User: The target is Tyr recombinase domain-containing protein: MWNGSRNPKKLPVEVTEKEFTNLLDYARQDHKFGMALAWCSGMRISEVINTTPKDFDWENNSIRINQGKGKKDRIVPIPKGFTKTNVEKLLPFKFNNRSLQKVFQRCCEQSGLKELKPSVHFHSLRHGFATHCLRKGINLRSIQQMLGHTELGTTSIYLQLVPEESLNEYMEKF

The starting minibinder is: MSEHQELARQVILLAIDLAAGRIEATPEAQAEFDRLSARFYSAFLAEVDPDSEEGRQSDTAVEIADLVVEARRLRRERARQ

Structure prediction before any mutation:
């Protein structure tokens, strides 16, 4: 039985707005920007690391994320506090995936979030973005577009493990 | 099948049952869903690179399940108020 007696609260994996704001108190500026791209813009850590000033569209107040060969770029919001000047100064980031993950875990320890949510990981910031958008009343399709959910049923190996009739219901509800 | 793959399957099936109304969305059912989702991410992050093709596919499937369930939770909260 997966009891999770050390995990019986089953707290959501997401990082809430309050928790995110608190985390920032423990990070230097460049790391704050990296975490903000995940929490405020919905980026995966690899997308954060690869972001450059050229990806910012200041006229439309948005960031373009390249989703790979043959896929359309997706558009996400620019976090508050990002300016052309500070983006050009700080990006491209000089840290990599591993170091940003370690900084995030240290900030979680220092803020007490790790004790509350032991399974918290950098990817949890992206889930916080999704939930925050829902609570703000942003429609589900817009959230899915910002998260890059463009070809769900045709590319997910995990949906192949679900009985076909259940998969059809799942796809209908989206 | 790996632990995160089996957990993803369980999360998706439960989300479908909740969305279809086959399972009543009680606080107990919601807690079970939250527990399964948390277990998925714990296993997922231990077993696969989130930025790999497998990682993106697995995460996408469960993210959608999480969004559907959370949207229904918010709808119920709004209806009670």

All structures and binding changes here are predicted, not measured.

Are the binder substitutions M1I, Q5I, D34W and S37F worth keeping? M1 and Q5 graze target L161, Q5 also I157, and D34 K10; S37 has no regular partner.

Reply: No, predicted binding declines sharply, and no reliable binding position emerges. Losing such marginal contacts doesn't explain why.

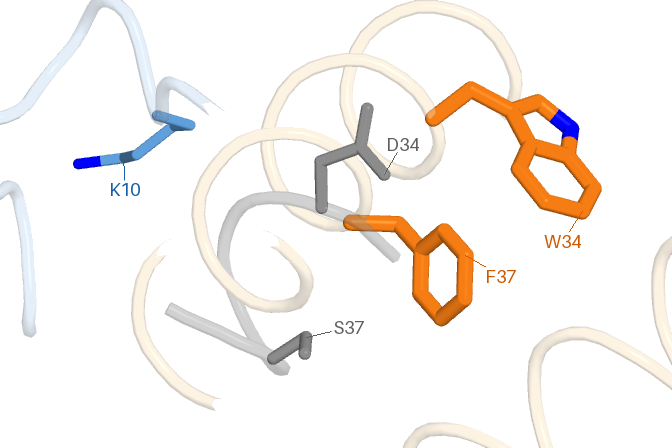
D34W and S37F overlaid on the earlier pose near target K10, with old side chains gray, new ones orange and target residues blue. Throughout, dashed lines are the polar contacts of just the one model drawn; a bond that most other predictions lack is treated as absent in the text.

User: Is a design with H4V, R56E, E63Y and L67I stronger or weaker? E63 salt-bridges target R126 and hydrogen-bonds H149; L67 meets target L134, L140 and I143. R56 skims target R44, and H4 is free.

Reply: Much weaker, by prediction, with no convincing complex. Losing the salt bridge or reshaping the leucine's hydrophobic fit could contribute.

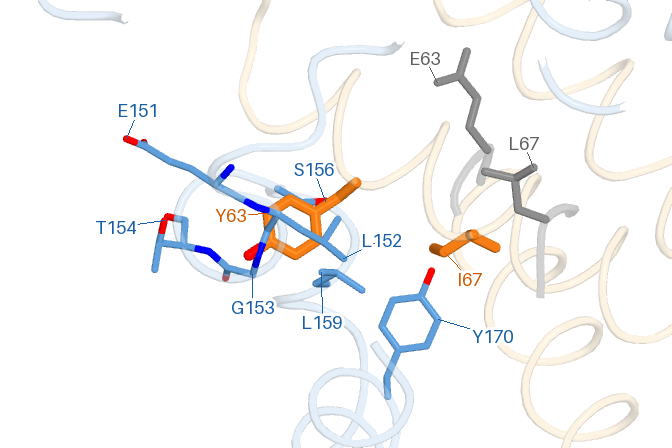
E63Y and L67I overlaid on the earlier pose, with target L152, S156 and Y170.

User: Do P50R, Q57M, D59R and E63R enhance binding? Loop residue P50 has no steady partner, Q57 touches target T155 and I157, D59 hydrogen-bonds target H123, and E63 engages target R126 and H149.

Reply: No, modelled binding is greatly diminished, and placement becomes uncertain. Arginines replacing acids may repel target R126.

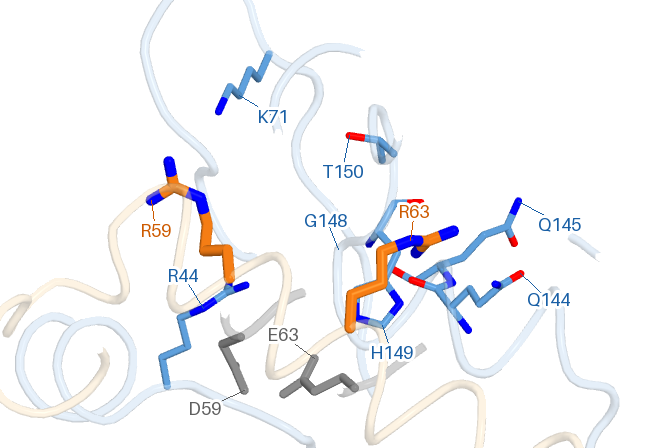
E63R and D59R overlaid on the earlier pose, with target R44, K71 and H149.

User: Do R35H, A61E, I64L and E77I impair binding? R35 brushes target K10, A61's backbone hydrogen-bonds target Y170, I64 contacts target H149, Y170 and F174, and E77 is unengaged.

Reply: Yes, severely, in a prediction that yields no dependable contacts. A charge beside these aromatic residues may be costly, though no substitution is isolated.

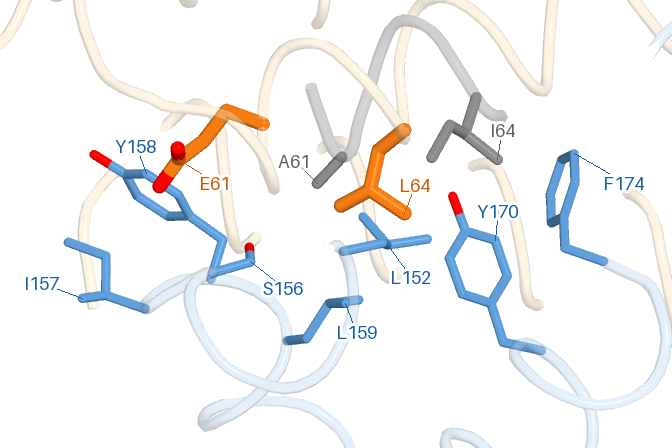
I64L and A61E overlaid on the earlier pose, with target Y158, Y170 and F174.

User: True or false: E54Y, D59E, V68S and E70Y boost affinity. E54 grazes target I157, D59 contacts target H123, and V68 target F174. E70 lies against target T131 and L134 and salt-bridges R135.

Reply: False; expected affinity falls steeply, with no trustworthy arrangement. Losing valine's packing and the salt bridge might matter. The starting design remains the best design so far.

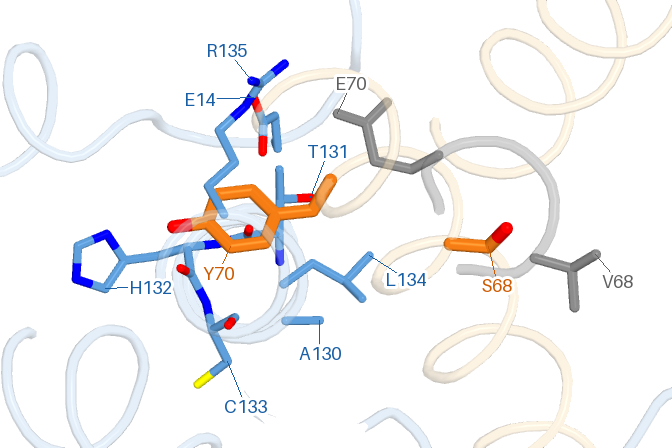
E70Y and V68S overlaid on the earlier pose, with target T131, L134 and R135.

User: Are A38E, E63I, E70L and R72A worth adopting? A38 skims target V13, E63 and E70 salt-bridge target R126 and R135 respectively, and R72 lacks a partner.

Reply: Yes, predicted binding improves, making this the best design so far. The binder shifts: E38 hydrogen-bonds target S119, I63 meets target H127 and L147, and L70 meets target L134 and R135. Binder T60 now hydrogen-bonds target R126. Hydrophobic packing and new hydrogen bonds together may outweigh the lost salt bridges.

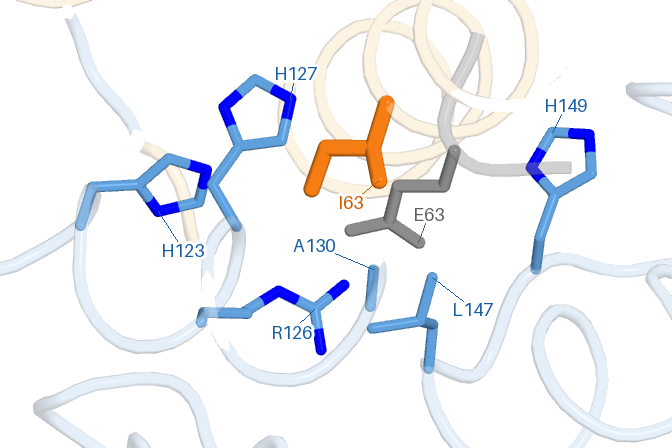
E63I with target R126, H127 and L147.

User: Does P50G, at that loop proline without steady target contacts, make a stronger or weaker candidate?

Reply: Far weaker, it seems from the prediction, which finds no clear docking. Proline may brace the loop and position the helices, whereas glycine adds flexibility.

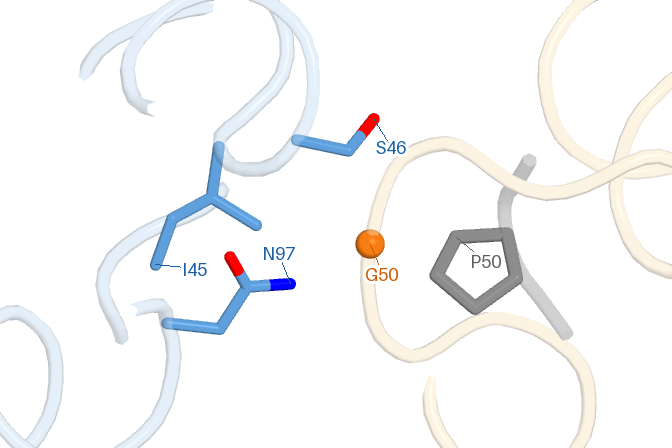
P50G overlaid on the earlier pose, with target I45, S46 and N97.

User: Is binding enhanced by T26V, Y41I, L45I and I63V? T26 is free, Y41 touches target V13 and H123, L45 target H121, and I63 target H127 and L147.

Reply: No, computed binding is much diminished, leaving new contacts uncertain. Smaller side chains at binder positions 41 and 63 may leave gaps.

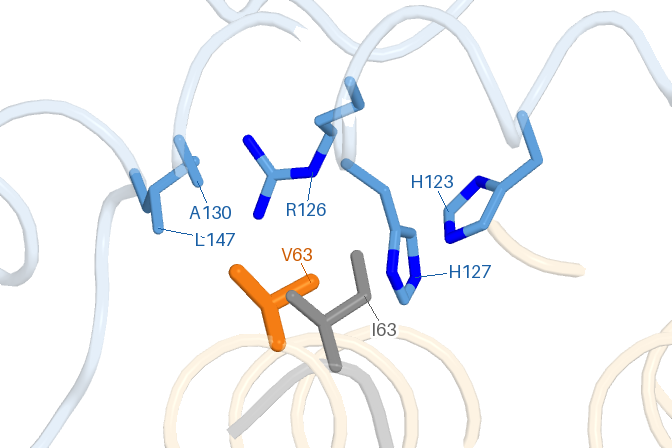
I63V with target H123, H127 and L147.

User: Does A71E impair binding? A71 rests against target L134 and F174.

Reply: No, predicted binding is about the same. E71 keeps only target L134. As the binder shifts, its V68 reaches target L161, while its R56 loses a salt bridge to target E47 and nears positively charged K71. Gains and losses may cancel; the substitution is not carried forward.

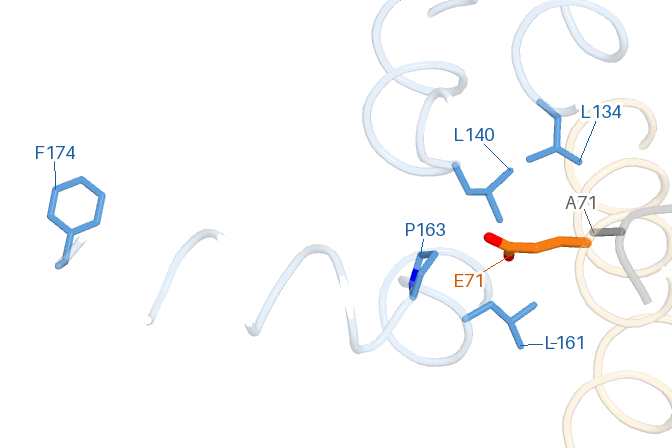
A71E with target L134, L140 and F174.

User: True or false: P27Y, A65K, R73W and L74Y raise affinity. P27 touches target M1, R73 sits near like-charged target R135, and A65 and L74 currently lack steady partners.

Reply: False; modelled affinity drops heavily, without a credible complex. Added bulk might crowd the interface, but the contacts identify no cause.

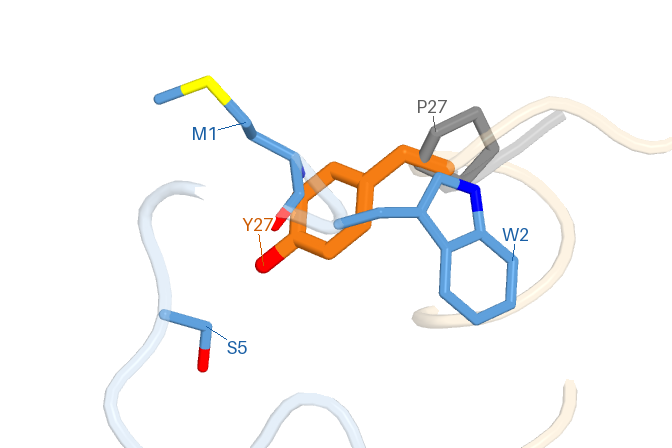
P27Y overlaid on the earlier pose, with target M1, W2 and S5.

User: Is D59F worth keeping? D59 now salt-bridges target R44 and R126.

Reply: No, predicted binding declines greatly. F59 leans on target H123, and the shifted binder's first helix gains contacts with target Y158 and L161. These apparently cannot replace the lost charge pairing.

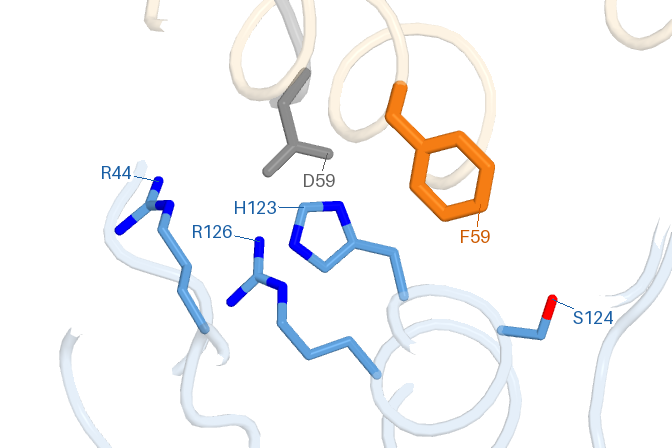
D59F with target R44, H123 and R126.

User: Do S42T, L45I, S58L and A61L give a stronger or weaker design? S42 and S58 are unengaged, L45 contacts target H121, and A61 brushes target I157.

Reply: Stronger, the prediction suggests, and it becomes the best design so far. With the binder repositioned, T42 hydrogen-bonds target S119, I45 retains target H121, L58 meets target I157, and L61 meets target Y158 and Y170. The leucines plausibly cover this hydrophobic patch better, though the gain belongs to the whole set.

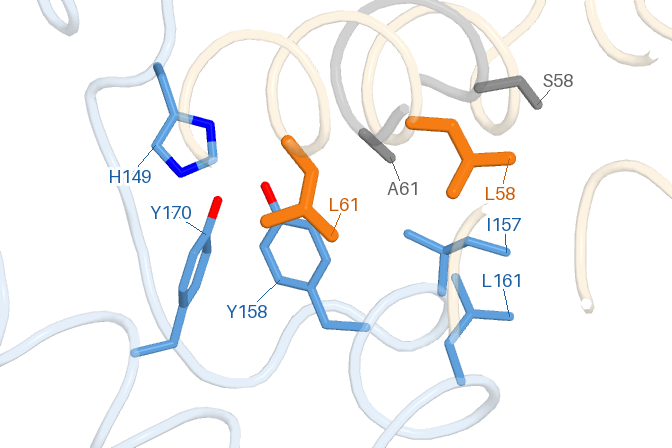
A61L and S58L with target I157, Y158 and Y170.

User: Does Y41W enhance binding? Y41, on the second helix, touches target V13, H123 and H127.

Reply: Yes, computed binding is enhanced, and W41 is carried forward. It keeps target V13 and H123 but not H127. Binder A71 regains target L134, while D59 loses its hydrogen bond to target H123. The broader ring may fit better, but the contacts don't clearly explain the gain.

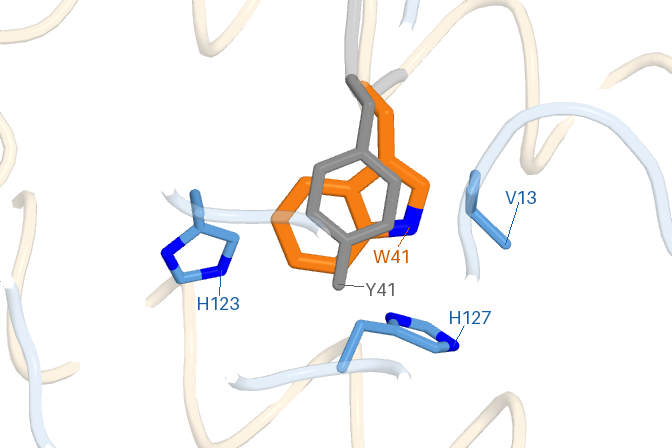
Y41W with target V13, H123 and H127.

User: Do H4S, D59E, A71I and E77F impair binding? H4 grazes target Y158, D59 engages target R44, R126 and H123, A71 touches target L134, and E77 is free.

Reply: Yes, predicted binding is impaired. E59 preserves the salt bridges, I71 adds target V162 and L167, and S4 and F77 find no partners. However, the binder moves, and its R9 and I12 lose target L161 and V162. Larger side chains may displace the first helix.

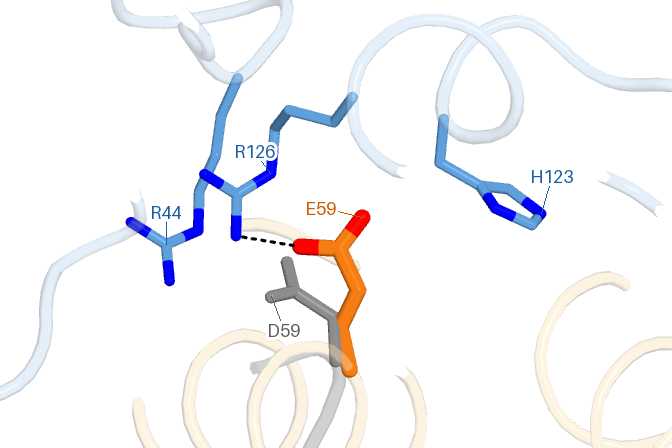
D59E with target R44, H123 and R126, the old binder overlaid on the new pose.

User: True or false: D59F boosts affinity in the best design so far, where D59 pairs with target R44 and R126 and touches H123.

Reply: False; expected affinity plunges. F59 lies against target H123 and R126, but the salt bridges vanish, as do binder T60's hydrogen bonds to those arginines. This site probably needs negative charge.

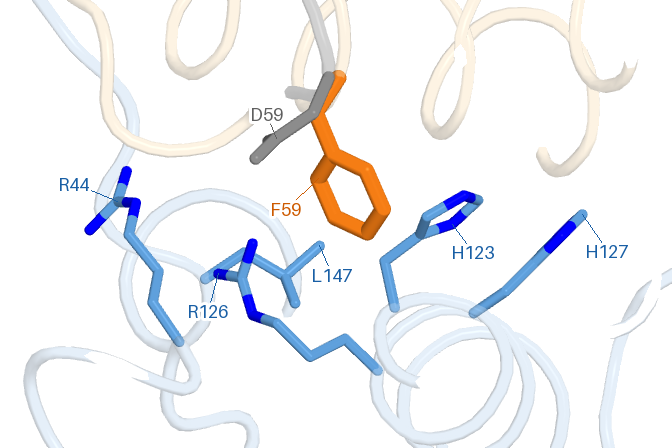
D59F with target R44, H123, R126 and H127.

User: Which design is best overall, and what does this target want?

Reply: The design combining A38E, Y41W, S42T, L45I, S58L, A61L, E63I, E70L and R72A is predicted to bind far better than the start: MSEHQELARQVILLAIDLAAGRIEATPEAQAEFDRLSERFWTAFIAEVDPDSEEGRQLDTLVIIADLVVLAARLRRERARQ

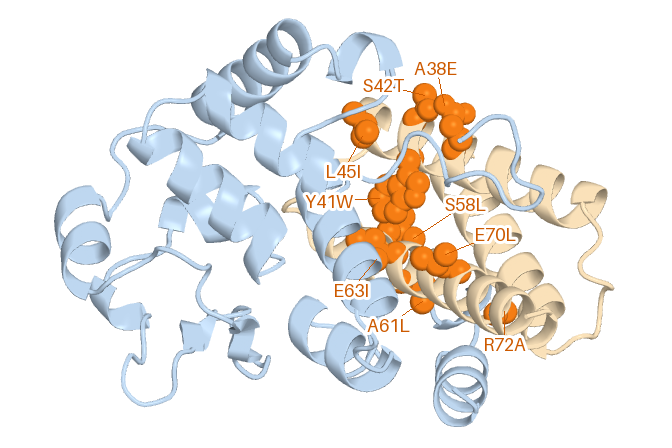
The final complex, target pale blue and binder pale orange, with substituted side chains as orange spheres.

The predictions favor a third helix combining a polar anchor with aliphatic packing. Binder D59 and T60 hold target R44 and R126. In this complex, binder L58, L61, I63 and I64 meet target Y158, L152, H127 and M171 respectively, while binder L67 and L70 cover the patch around target L134.

Alongside, they favor a large aromatic at binder position 41 against target V13 and H123, with binder E38 hydrogen-bonding target S119 and the first helix resting on target L161 and V162.

Single substitutions support W41, D59 and P50 most directly; the other preferences rest on grouped changes and modelled contacts. The predictions argue against removing the acid at 59, loosening the loop with glycine at 50 and, less certainly, shrinking the side chains at 41 and 63.